User: Which surface of the target, a DUF3757 domain-containing protein from Legionella, does this 74-residue minibinder cover?

Target: MNNWRLVPGLFFIIFSTFVQAKLYTLACPKQINRTEHINNSQDNWETLPDIPNNFLNGVSFYSGHPKKGVSLRPNSIKKNMAKWTFSGKETIYIVCEYNQTGIKLAQPLAKKTSQCTVDYNPYLKTNDGFLPEKIQCTN

Starting binder: MDKDFKELRKLLKKLDKDDPKDLKKIKKELRKINKKLGYSIDEMIEKLKKQGFTKKEINELIGYLYEAQSEERQ

Backbone model:
Amino acid sequence: MNNWRLVPGLFFIIFSTFVQAKLYTLACPKQINRTEHINNSQDNWETLPDIPNNFLNGVSFYSGHPKKGVSLRPNSIKKNMAKWTFSGKETIYIVCEYNQTGIKLAQPLAKKTSQCTVDYNPYLKTNDGFLPEKIQCTN
Amino acid sequence: MDKDFKELRKLLKKLDKDDPKDLKKIKKELRKINKKLGYSIDEMIEKLKKQGFTKKEINELIGYLYEAQSEERQ
Repeated sequence: MNNWRLVPGLFFIIFSTFVQAKLYTLACPKQINRTEHINNSQDNWETLPDIPNNFLNGVSFYSGHPKKGVSLRPNSIKKNMAKWTFSGKETIYIVCEYNQTGIKLAQPLAKKTSQCTVDYNPYLKTNDGFLPEKIQCTN
Repeated sequence: MDKDFKELRKLLKKLDKDDPKDLKKIKKELRKINKKLGYSIDEMIEKLKKQGFTKKEINELIGYLYEAQSEERQ
């Protein structure tokens, strides 16, 4: 029964229960630039600093902050795509991983995010798979 | 220098970063090498080091490879 104009109270109820999932995108930076130095002095030794670039190598999701939280496995994996579904009880963090460094980039996902998909580029191999290229989430 | 990388060196040496034709040639060569050899990014970096490319050159070339492969999927 589609009587939108004839039953204002029903329209209000439908409008109140109508929750629309919103698709949003994220992107890991393709590379990061860092400076190296030694925090403790080394008497009689000269530091020859380097300016390495580190290139995107992977992406992961954590339930809770990555320092304390748990890395999540994807719920499904297809040829060039992985999908994560989330309970909505904890803040989920996206973590971007880079080659030849322990430095990672992390940010929380938008509140009420229920799932993310990662599309991988099959023409760019990383250490553990393929380059994550498109990250789409639903909140 | 390995035959696969001689053309890449030549193109990089002549690169005018303001000329999109020059950059397109380097990206095409990088796609060719990547498809032929099937290296991971870390393996490509190591190979470029052994071929005598500088750190700066390697960083630029890997960046161009990422761009080239993303454009190919379009």

Reply: It covers mostly loops, around the target's Asn53 to Leu56, Asn99 to Gln100 and Asn121 to Asn127. All structures and binding changes here are computed predictions, unconfirmed by experiment.

User: What does the first step, K55N, do?

Reply: The binder's Lys55, in helix 4, only grazes target Asp50 and Ile51. The mutation comes out far ahead in the prediction and enters the parent sequence, on which later steps build. Asn55 hydrogen-bonds to target Asp50, Asn53 and the Ile51 backbone. A short amide probably fits this loop more closely than lysine.

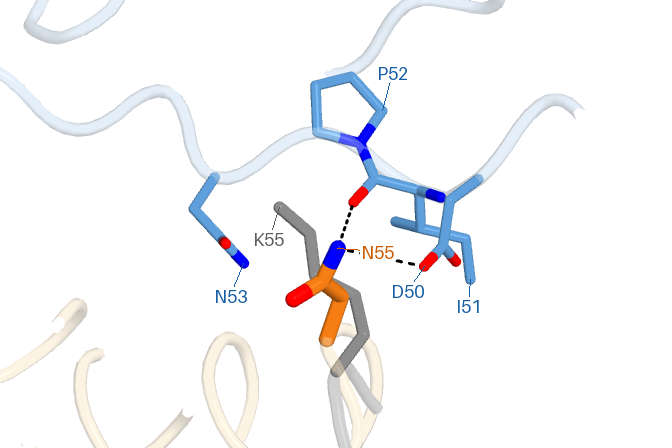
K55N beside target Asp50, Ile51 and Asn53, with the old side chain gray, the new one orange and target residues blue. Each close-up shows one of several predicted models, with close polar atoms joined by dashes; the text counts only contacts that most of the models share.

User: What about N34A, I58L and I62R together?

Reply: Binder Asn34, in helix 2, hydrogen-bonds to the target's Tyr123 backbone. In helix 4, Ile58 brushes target Asn53 and Ile62 rests on target Phe55. The predicted loss is large, so the parent sequence stays. No reliable pose emerges, leaving no contacts to explain it.

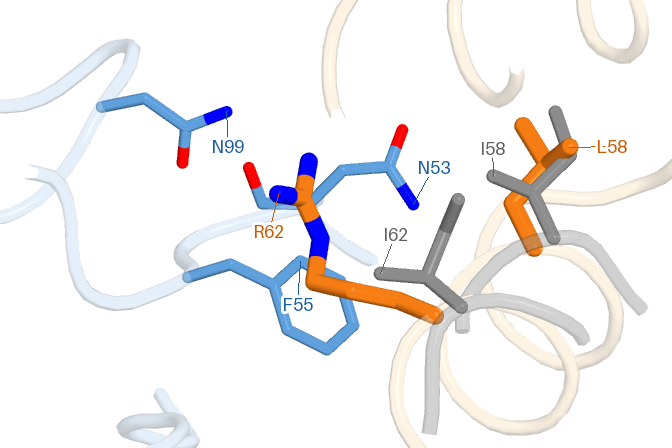
I62R and I58L, overlaid on the parent's pose, near target Asn53, Phe55 and Asn99.

User: And S40T, Q69M and R73F?

Reply: Ser40, in a binder loop, touches target Lys125. In helix 4, Gln69 lies against target Tyr123 and Leu124, and Arg73 forms salt bridges with target Asp119 and Glu133. This step brings a predicted gain, and all three join the parent sequence. Thr40 hydrogen-bonds to target Asn127, Met69 keeps glutamine's contacts, and Phe73 covers target Asn121, Pro122 and Glu133. Better packing may outweigh the lost salt bridges, but no single mutation can be credited.

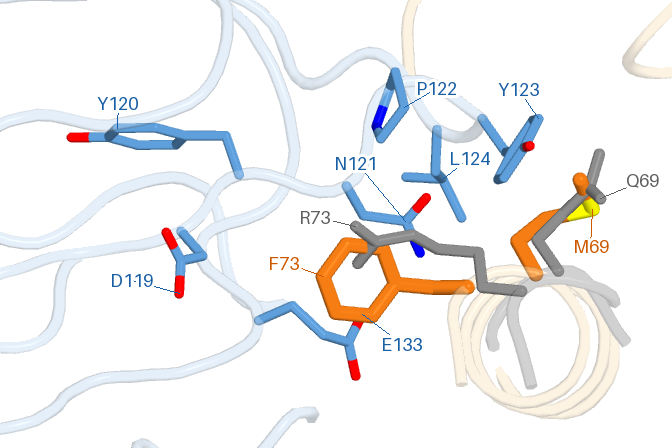
R73F and Q69M with target Asp119 to Leu124 and Glu133.

User: How does N59D fare?

Reply: Binder Asn59, in helix 4, hydrogen-bonds to target Asn53 and the Pro52 backbone. The prediction is about level, and asparagine stays. Asp59 loses those bonds, though a new salt bridge between binder Lys49 and target Asp50 may compensate.

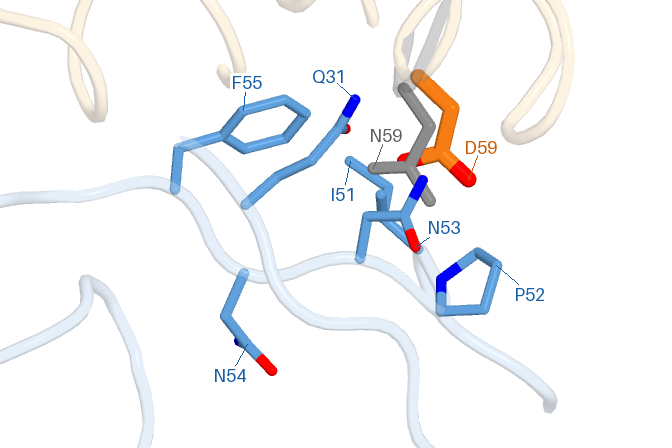
N59D beside target Ile51 to Phe55.

User: What happens with T40D, N55R and E72D?

Reply: Binder Thr40 bonds to target Asn127, Asn55 to target Asp50 and Ile51, and helix 4's Glu72 leans on target Tyr123. The trio comes out behind in the prediction and is dropped. Asp72 keeps its contact, but Asp40 and Arg55 lose the hydrogen bonds, a plausible cause.

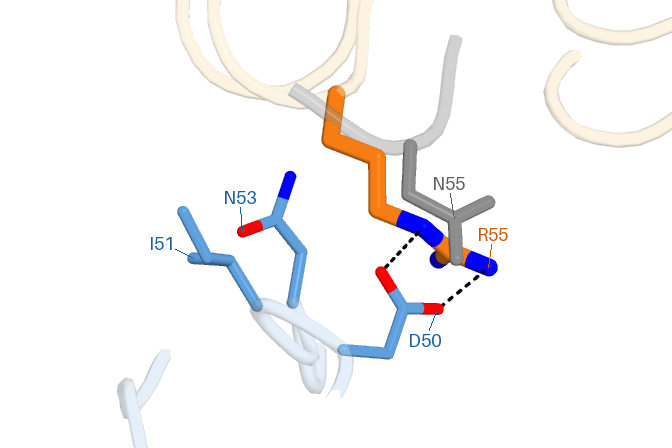
N55R with target Asp50, Ile51 and Asn53.

User: And G63M?

Reply: Binder Gly63, in helix 4, hardly reaches target Phe55. Predicted binding is essentially unchanged, so glycine remains. Methionine meets target Lys30, Gln31 and Phe55, but contacts lost elsewhere may cancel the benefit.

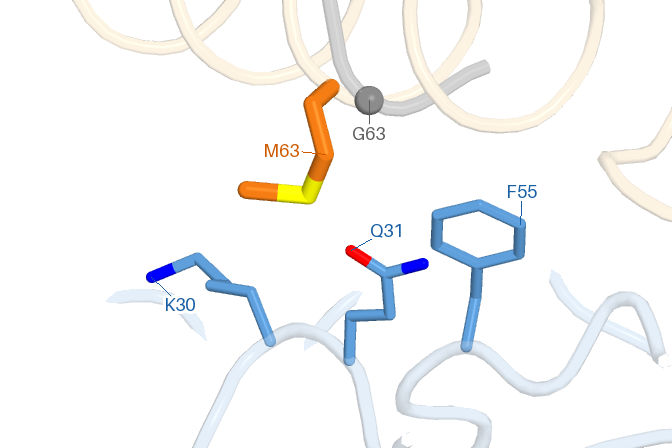
G63M with target Lys30, Gln31 and Phe55.

User: What do N34K, M69R and S70V do?

Reply: Binder Asn34 bonds to target Tyr123, Met69 lies on target Tyr123 and Leu124, and helix 4's Ser70 hydrogen-bonds to target Lys30 and Glu133. The result is a predicted loss, and none is kept. Lys34 and Val70 find other contacts without those hydrogen bonds, while Arg69 leaves the hydrophobic patch. Any of these could contribute.

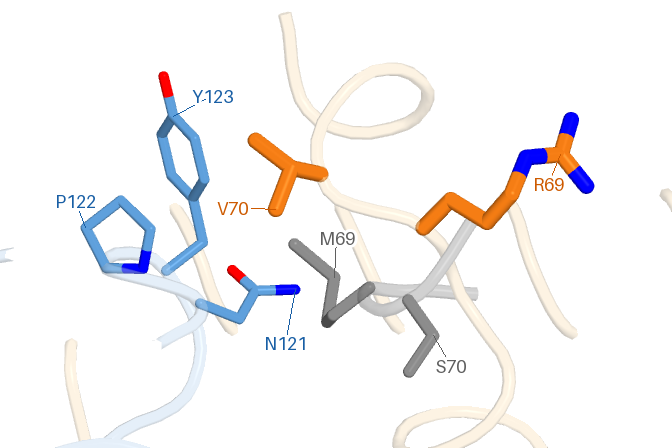
S70V and M69R near target Asn121 to Tyr123, with the old binder overlaid on the new pose.

User: How about I41M, E72G and F73E?

Reply: Binder Ile41, in helix 3, nestles among target Asn57, Asn99, Thr126 and Asn127. Glu72 touches target Tyr123, and Phe73 target Asn121, Pro122 and Glu133. This step falls behind in the prediction and is discarded. Met41 makes just a backbone hydrogen bond with target Lys125, while Gly72 and Glu73 hold no stable contact. Lost packing at either site may be responsible.

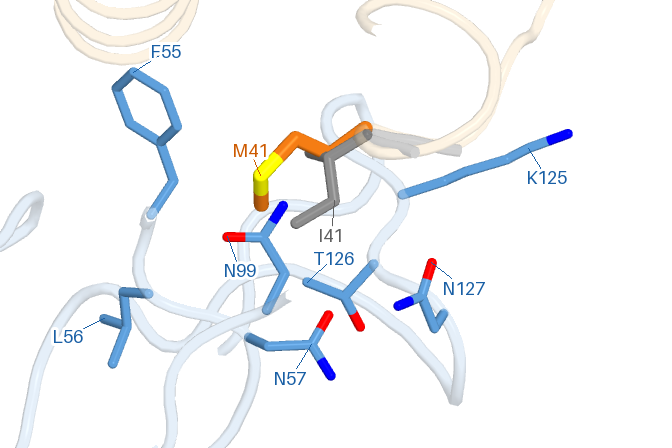
I41M among target Asn57, Asn99 and Lys125 to Asn127.

User: What does M69F do alone?

Reply: Binder Met69 sits against target Tyr123 and Leu124. The swap gives a predicted loss, so methionine stays. Phenylalanine has the same partners, so its contacts do not explain the result.

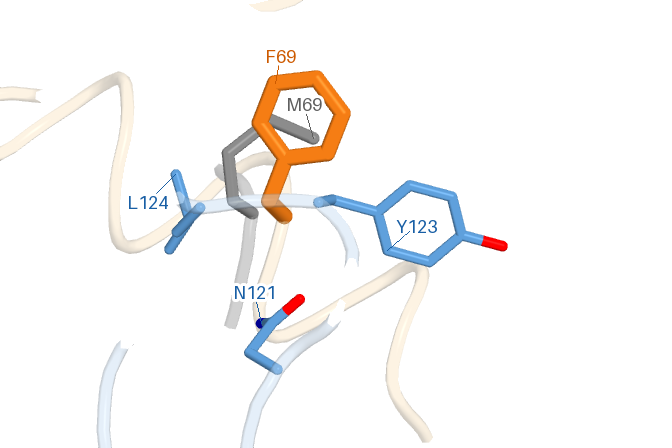
M69F with target Asn121, Tyr123 and Leu124.

User: And F73H?

Reply: Binder Phe73 covers target Asn121, Pro122 and Glu133. Histidine comes out behind in the prediction and is not adopted. It adds a hydrogen bond to target Glu133, which suggests that nonpolar packing is worth more here than polar pairing.

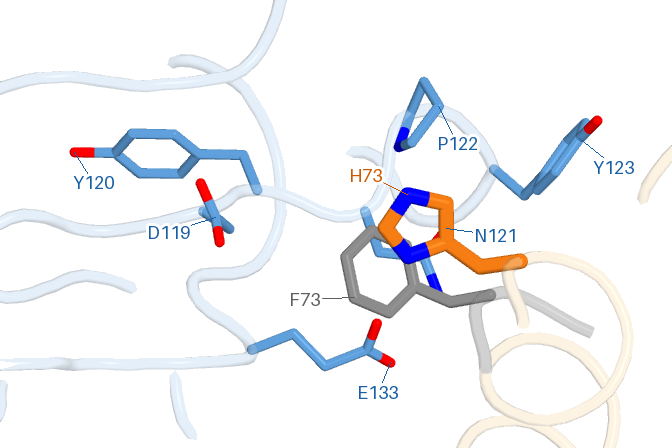
F73H with target Asn121, Pro122, Tyr123 and Glu133.

User: What about I62K?

Reply: Binder Ile62 rests on target Phe55. A large predicted loss follows, and isoleucine remains. Lysine still touches the ring, but probably pays heavily for burying its charge. That would also fit the earlier step containing I62R.

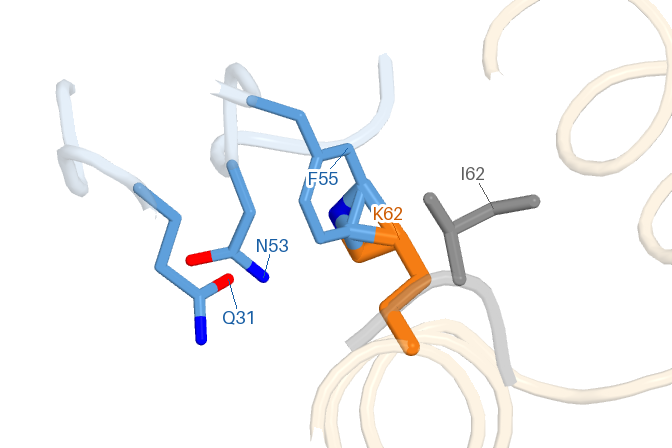
I62K with target Gln31, Asn53 and Phe55.

User: How does N34D compare?

Reply: Binder Asn34 hydrogen-bonds to the target's Tyr123 backbone. In the prediction, aspartate comes out behind the parent sequence, which stands. The bond disappears, likely because it needs a donor that aspartate lacks.

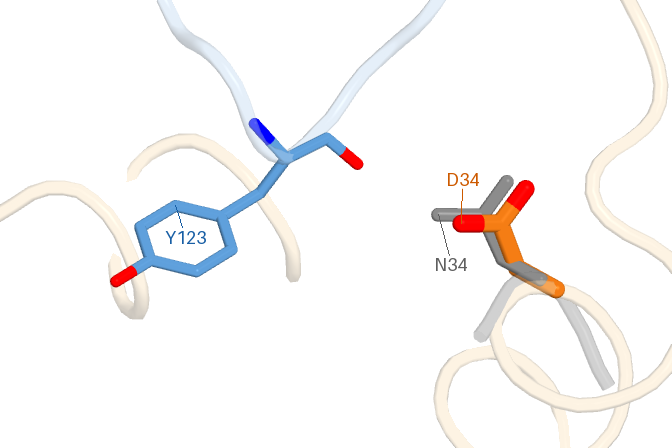
N34D beside target Tyr123.

User: And I45Y?

Reply: Binder Ile45, in helix 3, contacts target Asn53. This mutation is a predicted loss and is left out. Tyrosine only skims target Gln100, and binder Asn55 loses its hold on target Ile51, so the bulky ring may disturb the nearby fit.

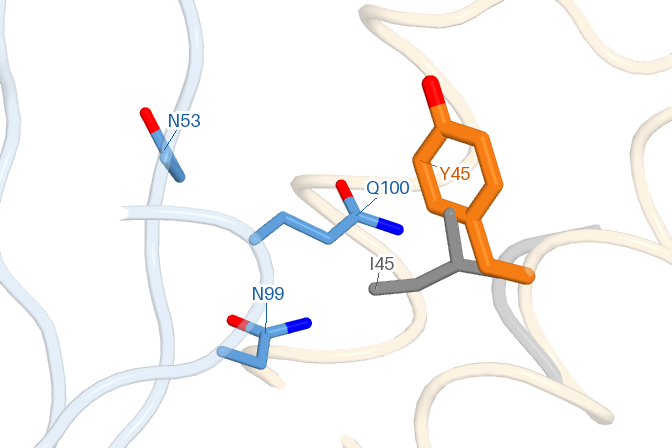
I45Y with target Asn53, Asn99 and Gln100.

User: What does L65D change?

Reply: Binder Leu65, in helix 4, lightly touches target Leu124. Aspartate lands behind in the prediction and is set aside. Its contact is equally faint, but the binder loses hydrogen bonds to target Tyr123 and Asn127. Charge beside a hydrophobic patch may unsettle the interface.

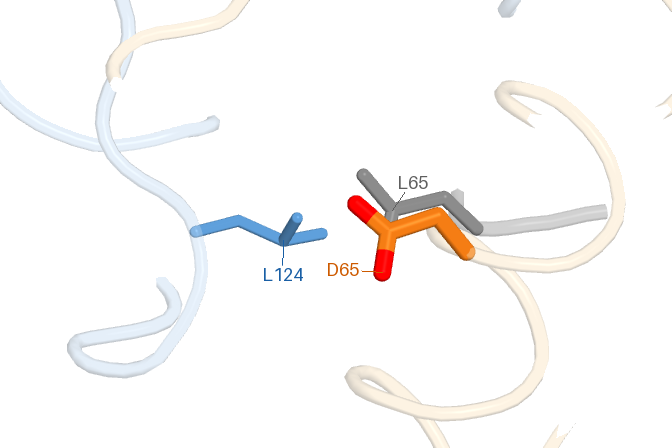
L65D beside target Leu124.

User: What about K49E?

Reply: Binder Lys49, in helix 3, scarcely meets target Asn53. There is no clear predicted gain or loss, and lysine stays. Glutamate finds no lasting partner, suggesting that this position is peripheral.

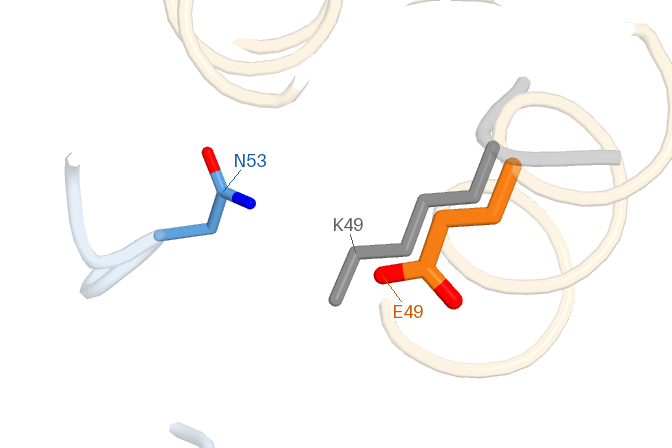
K49E near target Asn53.

User: And D42L?

Reply: Binder Asp42, in helix 3, hydrogen-bonds to target Asn99, Gln100 and Asn127. Leucine brings a predicted loss and is rejected. It merely rests against target Gln100, presumably costing the binder a polar network suited to those amides.

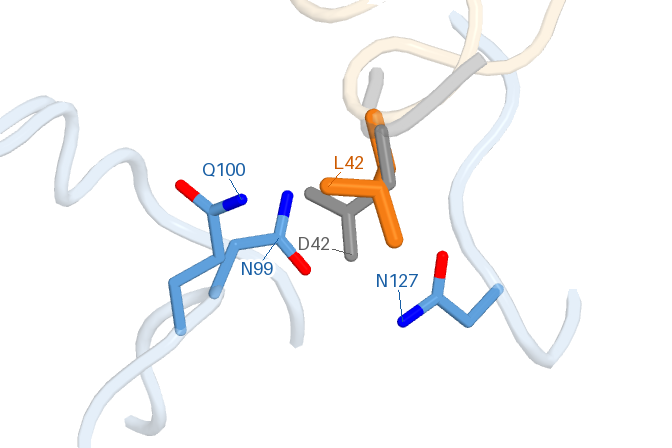
D42L with target Asn99, Gln100 and Asn127.

User: How does L65M fare?

Reply: Binder Leu65 just brushes target Leu124. The two sequences come out about even in the prediction, so leucine is retained. Methionine makes the same light contact and is probably tolerated because it is also nonpolar.

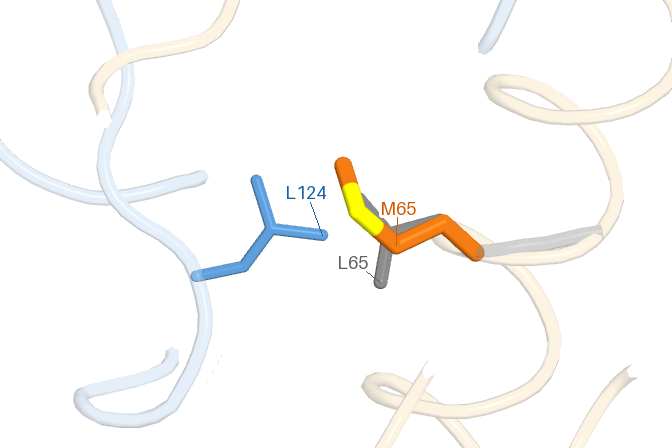
L65M beside target Leu124.

User: Which design is best overall?

Reply: The one carrying S40T, K55N, Q69M and R73F, which comes out far ahead of the start in the prediction, with a confidently modelled interface.

Final binder: MDKDFKELRKLLKKLDKDDPKDLKKIKKELRKINKKLGYTIDEMIEKLKKQGFTNKEINELIGYLYEAMSEEFQ

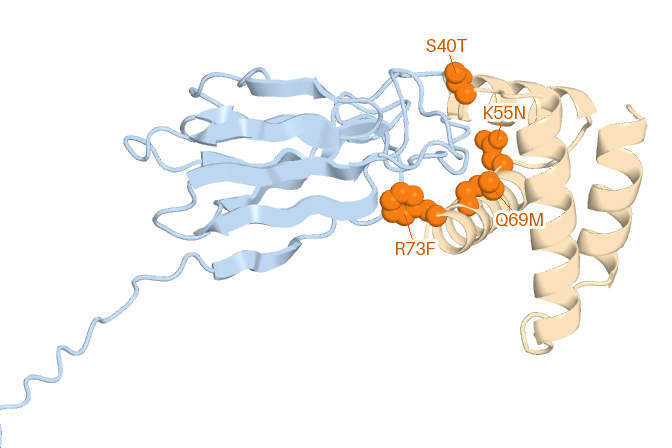
The final complex, with the target pale blue, the binder pale orange and side chains that differ from the start as orange spheres.

User: What does this target want from a binder?

Reply: The predictions favor nonpolar packing flanked by short hydrogen-bonding side chains. The binder's Ile62 covers target Phe55, its Met69 target Tyr123 and Leu124, and its Phe73 target Pro122. Binder Ile41 and Tyr66 also pack broadly, though neither is tested alone.

Among the binder's polar residues, Asn55 against the target's Asp50 loop gives the clearest predicted gain. The predictions also favor Asn34 at the target's Tyr123 backbone and Asp42 among the target's amides. Thr40 and Ser70 add hydrogen bonds, but the evidence for them comes from combined mutations.

They disfavor positive charge at binder position 62 most strongly. They also argue against aspartate at 34 or 65, aromatic rings at 45 or 69, leucine at 42 and histidine at 73.